# Refining a nanobody against a peptidyl-prolyl isomerase

The target was a peptidyl-prolyl cis-trans isomerase, or possibly one domain of it, an enzyme that speeds rotation about the peptide bond preceding proline.

Target sequence: MATTTPSGLQIDDVQTGSGAEAKAGRSVQVHYTGWLHDPKAPNGRGQKFDSSKDRNDPFEFSLGAGMVIRGWDEGVQGMKEGGVRVLTIPAELGYGARGAGGVIPPNATLVFEVELLKA

Starting nanobody: QVQLQESGGGLVQAGGSLRLSCTASGRTISRYTIGWFRQAPGKDREFVAAISRIGDSTDNAGSVKGRFTISRDNAKNTVYLQMNSLKPEDTAVYYCAASKFFYALEEKQFGYWGQGTQVTVSS

Predicted starting complex, target first:
Amino acid sequence: MATTTPSGLQIDDVQTGSGAEAKAGRSVQVHYTGWLHDPKAPNGRGQKFDSSKDRNDPFEFSLGAGMVIRGWDEGVQGMKEGGVRVLTIPAELGYGARGAGGVIPPNATLVFEVELLKA
Amino acid sequence: QVQLQESGGGLVQAGGSLRLSCTASGRTISRYTIGWFRQAPGKDREFVAAISRIGDSTDNAGSVKGRFTISRDNAKNTVYLQMNSLKPEDTAVYYCAASKFFYALEEKQFGYWGQGTQVTVSS
Repeated sequence: MATTTPSGLQIDDVQTGSGAEAKAGRSVQVHYTGWLHDPKAPNGRGQKFDSSKDRNDPFEFSLGAGMVIRGWDEGVQGMKEGGVRVLTIPAELGYGARGAGGVIPPNATLVFEVELLKA
Repeated sequence: QVQLQESGGGLVQAGGSLRLSCTASGRTISRYTIGWFRQAPGKDREFVAAISRIGDSTDNAGSVKGRFTISRDNAKNTVYLQMNSLKPEDTAVYYCAASKFFYALEEKQFGYWGQGTQVTVSS
């Protein structure tokens, strides 16, 4: 069941993990797939723009450090290893009015599926 | 881990051109968004240009727009920064950096850095 945080981030814990918990200040490793949000698409998943699974290349980052969009820094916290979250990220927590490199249009809402591999 | 080596720096007169190269080893450069940053003495390191991992779209800092062009040659595992119409204020150490994000413009988004190459533009 999806919940919406005060920031407007929507979090759906598709699978609860059982290992170490992702905490701000720690390095984490994830697999992810990102889509542009489309309310008419199944589960809001419009056009896919990126996936670490397609490259078999897990992504590592310092959680809470601003290395990723704010929706990730908020939404990955509290995941446990083996868990899967779907994050629906409003533009202000993503790439805002500017968008990203012609791939993310201005003011886009994003959907990410994030699997926590290591925390 | 990707390792990056810059080359092509040097001394050039104002109005001249240089092409910097950033060659990757250990990993294929196409897996990364590549950015160029520069740092003049006594100043913070600043963004210059980036080329996205996806679609090869590019972004330039306003101060170099129209003068610098970033490009990628995956067969040579190399990203280039063509610098035209150089000005004395372009004098800096230029750093190549790599990010796994498809889109990155801020220094903290880049996890892998080269050693830098000096560019000096004389008047």

The site on the target combined aromatic residues (Y32, F49, F59, W72, Y95, F112), charged residues (including D50, R55 and D57), and loops spanning A65 to I69 and R98 to I104. Numbering runs sequentially along each chain rather than following an antibody scheme. All structures were modeled, and the effects on binding are computed estimates that have not been tested experimentally.

## Variant 1: F101E and Y103D

Two aromatics in the nanobody's CDR3 became acids. F101 had rested against target F59, and Y103 against target Y95, A100 and G101.

Predicted affinity decreased sharply, so the starting design remained the running best. No reliable binding pose emerged, probably because carboxylates are costly to bury against largely nonpolar surfaces.

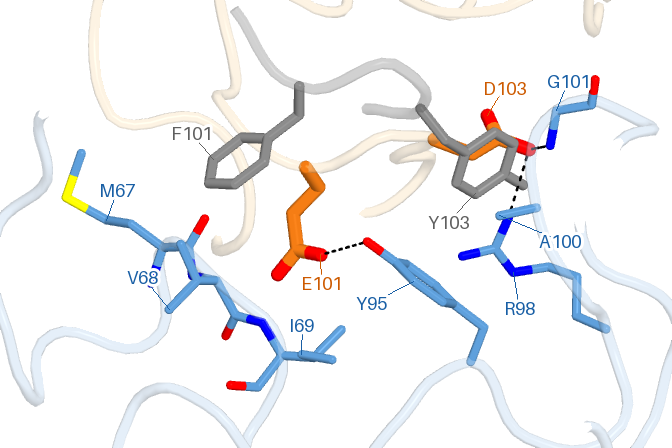
F101E and Y103D are shown near target V68, I69, Y95 and A100, with old side chains gray, new ones orange and target residues blue. In every panel, a dashed line is a polar contact in that particular model; only those that persist from model to model count as bonds in the text.

## Variant 2: R53K and Y103F

In CDR2, R53 had formed a salt bridge with target D50 while sitting near the like-charged target R55. Y103, lying against target Y95, A100 and G101, had its hydroxyl removed.

This variant ranked higher and became the running best. The pose shifted, with F103 adding a backbone hydrogen bond to target Y95 and contacts with target V103 and I104. Binder D59 engaged target A100 and G101, and binder F102 traded target I104 for Y32. K53 stayed near target R55 without the salt bridge, and binder K100 lost its own bridge to target D57. Better seating of CDR3 may have outweighed those losses, though neither change was tested alone.

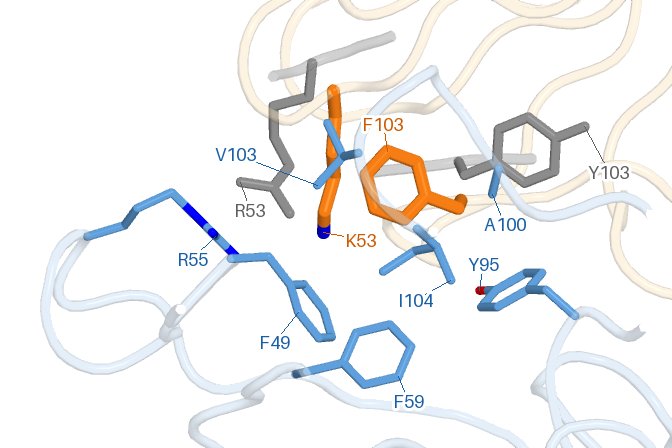
R53K and Y103F are shown with target R55, Y95, A100, V103 and I104.

## Variant 3: F101Y, F102Y and G111N

All three changes lay in CDR3. In the running best, F101 touched target F59, V68, I69 and W72, while F102 sat among target Y32, F49, W72 and F112. G111 had no consistent partner.

The variant ranked far lower and was dropped. It could not be placed confidently on the target, perhaps because the added hydroxyls lacked room or hydrogen-bonding partners.

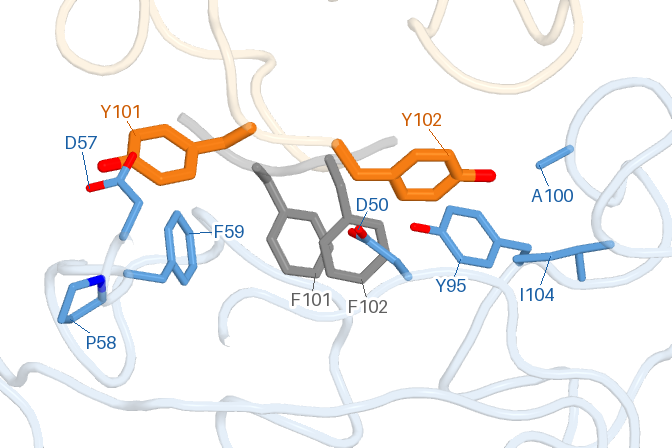
F101Y and F102Y are shown with target D50, D57, F59 and Y95.

## Variant 4: F101L and F102W

Leucine replaced the CDR3 ring beside target F59, V68, I69 and W72, and tryptophan enlarged the one facing target Y32, F49, W72 and F112.

A large decrease in predicted affinity ruled this pair out, and the pose was uncertain. Both replacements were hydrophobic, suggesting that shape mattered as well as greasiness.

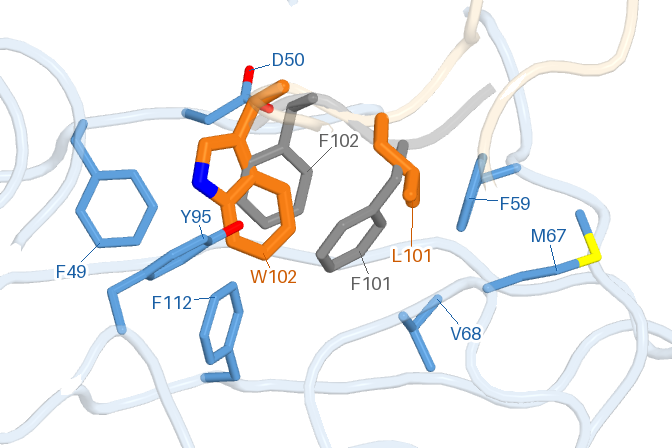
F101L and F102W are shown with target F49, F59, V68 and F112.

## Variant 5: I54E, K100V and F101I

I54 in CDR2 had leaned on target D50. In CDR3, K100 had touched target F59, as had F101 within its wider hydrophobic patch.

Predicted affinity decreased steeply, and none of the changes was kept. With no dependable pose, explanations were tentative: glutamate may have repelled target D50, and the branched isoleucine may have fitted poorly where a flat ring had been.

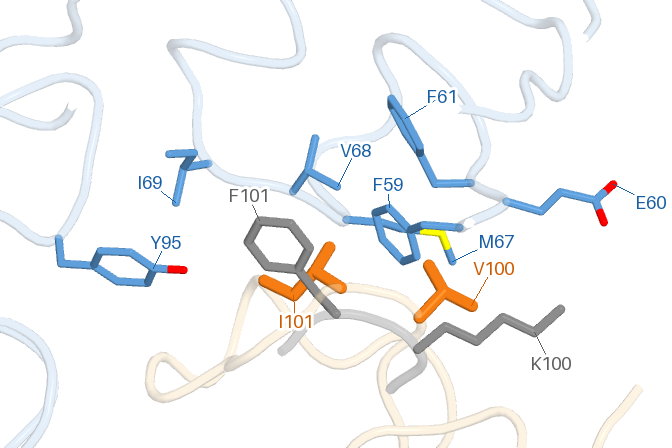
K100V and F101I are shown with target F59, M67, V68 and I69.

## Variant 6: S57Q and D59T

These CDR2 residues faced the same target loop. S57 touched target G101, while D59 lay against target A100 and hydrogen-bonded to the backbone of target G101.

The pair ranked lower and was discarded. Q57 reached target V103 as well as G101, and T59 kept the hydrogen bond but exchanged target A100 for R98. The contacts did not clearly explain the decrease.

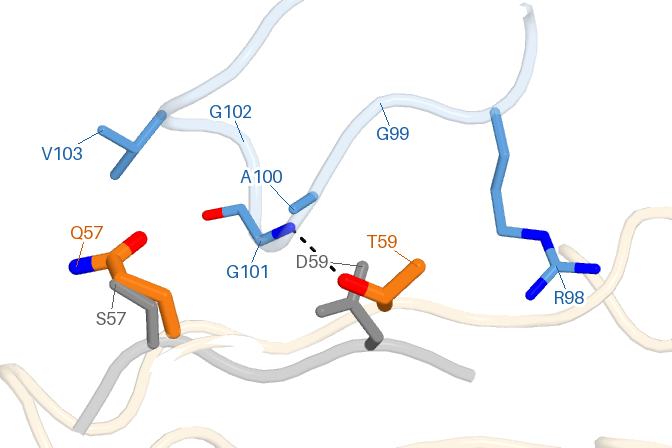
S57Q and D59T are shown with target R98, A100, G101 and V103.

## Variant 7: F101Y and F103L

In CDR3, F101 had occupied the patch around target F59 and W72. F103 had lain along target Y95, A100, G101, V103 and I104.

The result ranked far below the running best, which stayed unchanged. No convincing pose was found. A hydroxyl in a nonpolar patch, reduced coverage of the target loop by leucine, or both could have been responsible.

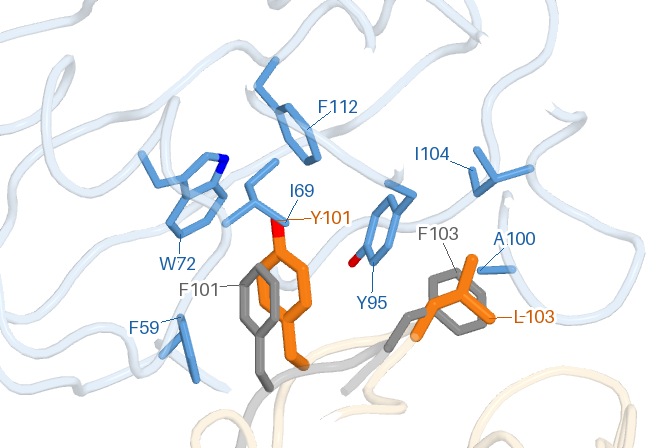
F101Y and F103L are shown with target F59, I69, W72, Y95 and I104.

## Variant 8: K53W and G55R

In CDR2, K53 had held a positive charge close to target R55, and G55 had made no lasting contact.

Predicted affinity increased, and both changes entered the running best. W53 lay against target R55, while the new binder R55 reached target V103. Aromatic rings pair well with arginine, so a repulsion may have become an attraction, although the added contact at binder position 55 could also have contributed.

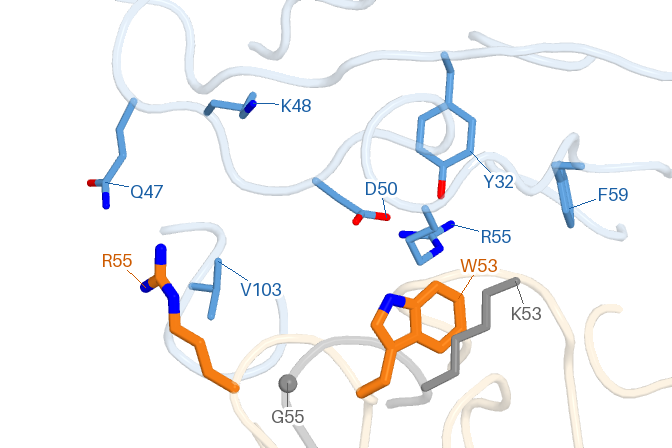
K53W and G55R are shown with target K48, D50, R55 and V103.

## Variant 9: R31E, I54V and F103Y

R31 in CDR1 by now only grazed target D57. I54 in CDR2 touched target D50 and V103, and F103 in CDR3 contacted target Y95, A100, V103 and I104.

This combination ranked higher and took over as the running best. E31 had no steady partner, V54 touched target F49 and D50, and Y103 added target G101 while keeping its backbone hydrogen bond to target Y95. Elsewhere, binder W53 hydrogen-bonded to target D50, binder R55 did so to the backbone of target K48, and binder K100 regained its salt bridge with target D57. The smaller valine may have let CDR2 settle into place, but its contribution was not isolated.

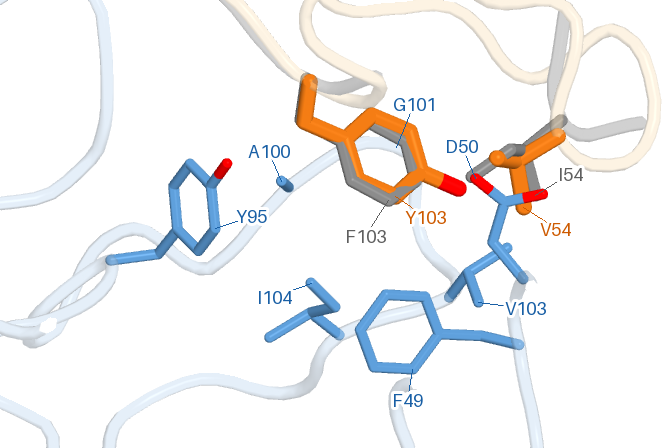
I54V and F103Y are shown with target F49, D50, Y95, G101 and V103.

## Variant 10: F101S and L105P

Within CDR3, F101 had covered target F59, V68, I69 and W72, and L105 had rested on target Y95 and R98.

Predicted affinity decreased greatly, and the variant was set aside with its pose unresolved. Serine probably left the hydrophobic patch unfilled, and proline may have distorted the loop.

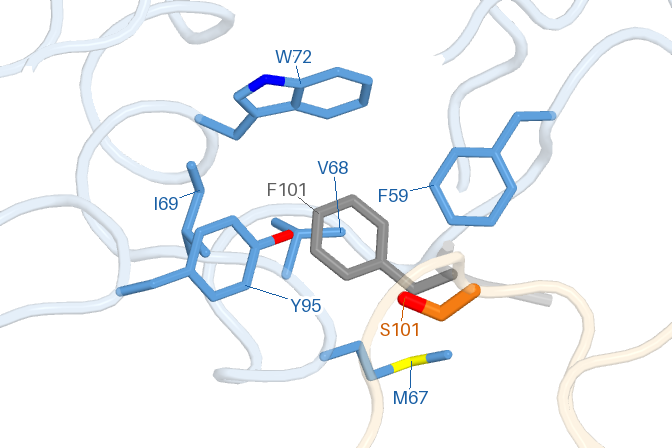
F101S is shown with target F59, V68, I69 and W72.

## Variant 11: W53Q, F102W and L105Y

W53 in CDR2 had engaged target D50 and R55. In CDR3, F102 had nestled among target Y32, F49, W72, Y95 and F112, with L105 against target Y95 and R98.

These changes ranked much lower and were not retained. Y105 kept the same partners, but Q53 lost the bond to target D50, and W102 touched target F49, D50, V103 and I104. Binder R55 and S57 also lost contacts. Tryptophan may have been too bulky for the aromatic pocket.

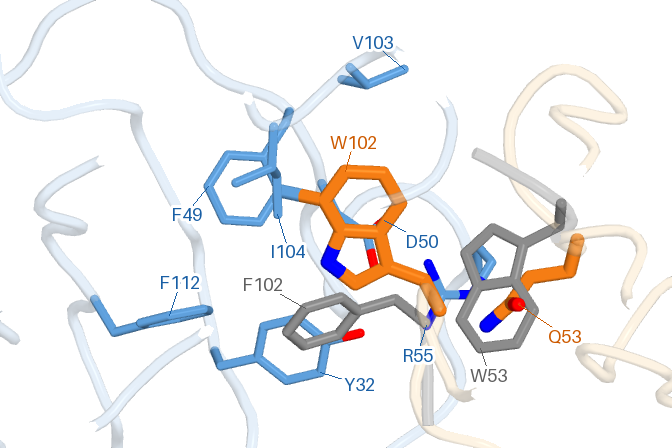
W53Q and F102W are shown with target Y32, F49, D50, R55 and F112.

## Variant 12: S57G and K108G

S57 in CDR2 had contacted target G101, whereas K108 in CDR3 had only brushed target A65, G66 and M67.

Predicted affinity decreased, leaving the running best in place. G57 merely skimmed target G101, G108 stayed marginal, and binder Y103 lost contact with target V103. Looser packing and more flexible loops were plausible causes.

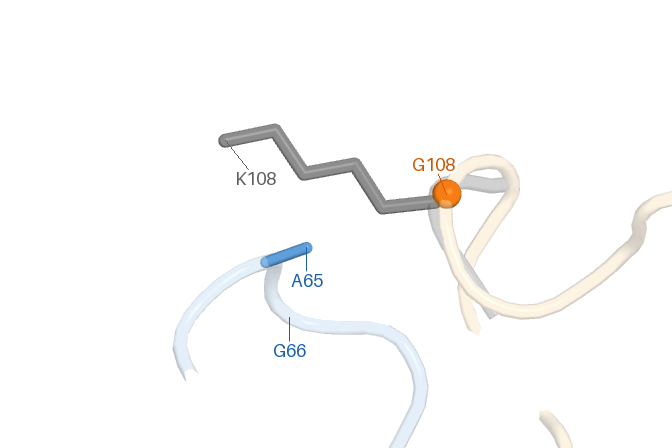
K108G is shown with target A65 and G66.

## Variant 13: R55Y and F101I

Binder R55 in CDR2 had hydrogen-bonded to the backbone of target K48 and touched target V103. F101 in CDR3 had sat against target F59, V68, I69 and W72.

The variant ranked far lower and was rejected, with no trustworthy pose. Tyrosine may have failed to replace arginine's hydrogen bond, and the similar result in variant 5 cast suspicion on F101I.

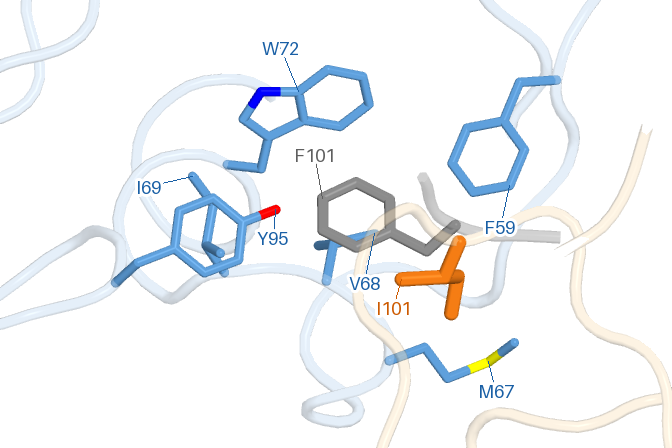
F101I is shown with target F59, V68, I69 and W72.

## Variant 14: W53F and L105D

W53 in CDR2 had combined a hydrogen bond to target D50 with packing against target R55. L105 in CDR3 had touched target Y95 and R98.

There was a large decrease in predicted affinity, and neither change was kept. F53 touched target R55 and F59 but had no ring NH to offer target D50. D105 formed a salt bridge with target R98 while losing target Y95, and binder R55 and S57 lost contacts too. The new charge pair apparently could not compensate.

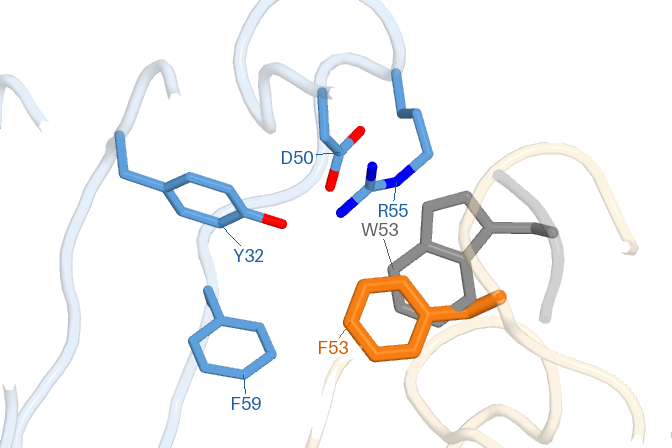
W53F is shown with target Y32, D50, R55 and F59.

## Variant 15: V54I and D59W

In CDR2, V54 had touched target F49 and D50, and D59 had engaged target A100 and the backbone of target G101.

This pair ranked far lower and was not carried forward. I54 exchanged target F49 for V103, and W59 found no stable contact. Binder R55 lost its hydrogen bond, binder F101 and F102 lost target I69 and W72 respectively, and binder E31 approached the like-charged target D57, although binder S57 gained a hydrogen bond. Earlier running bests had tolerated I54, making D59W the likelier main cause.

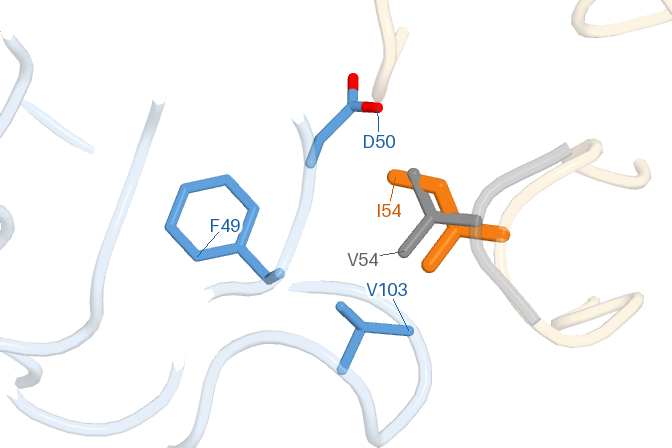
V54I is shown with target F49, D50 and V103.

## Variant 16: F102M and Q109T

In CDR3, F102 had filled the pocket formed by target Y32, F49, W72, Y95 and F112, and Q109 had touched target M67.

Predicted affinity decreased sharply, so the running best stood. The modeled pose was unreliable. Flexible methionine may have been a poor substitute for a rigid ring, though Q109T could have shared the blame.

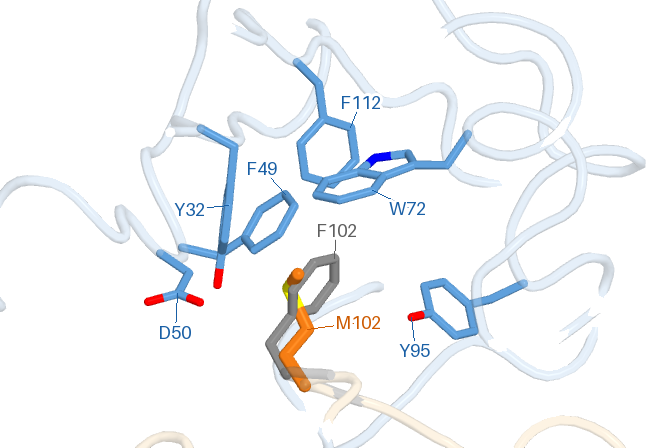
F102M is shown with target Y32, F49, W72, Y95 and F112.

## The best design and what the target favored

Variant 9 was the overall best, ranking far higher than the start. It carried R31E, R53W, I54V and G55R, with position 103 back at tyrosine, and its interface was predicted with confidence.

Final nanobody: QVQLQESGGGLVQAGGSLRLSCTASGRTISEYTIGWFRQAPGKDREFVAAISWVRDSTDNAGSVKGRFTISRDNAKNTVYLQMNSLKPEDTAVYYCAASKFFYALEEKQFGYWGQGTQVTVSS

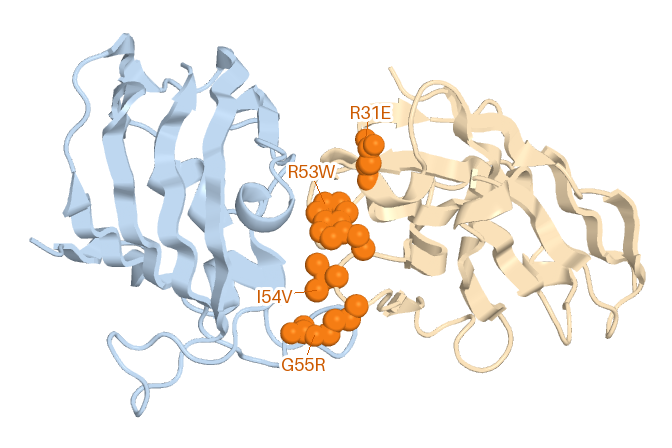
The final complex is shown with the target pale blue, the binder pale orange and side chains that differ from the start as orange spheres.

The predictions favored an aromatic core in CDR3: F101 against target F59, V68, I69 and W72, F102 in the aromatic pocket, and tyrosine or phenylalanine at 103 along target Y95 and the following loop. Around that core, binder K100 paired with target D57, and binder L105 covered target Y95 and R98.

In CDR2, they favored tryptophan at 53, able both to lie against target R55 and to hydrogen-bond to target D50. It was accompanied by a compact valine at 54, arginine at 55 reaching the backbone of target K48, and serine at 57 and aspartate at 59 beside target G101.

Above all, the predictions argued against replacing binder F101 or F102, since every variant that did so ranked far lower, even with similar side chains. Variants with a bulky residue at binder position 59, replacements for L105, or glycines at 57 and 108 were also disfavored. Because changes always came in groups, these preferences for individual positions remain inferences.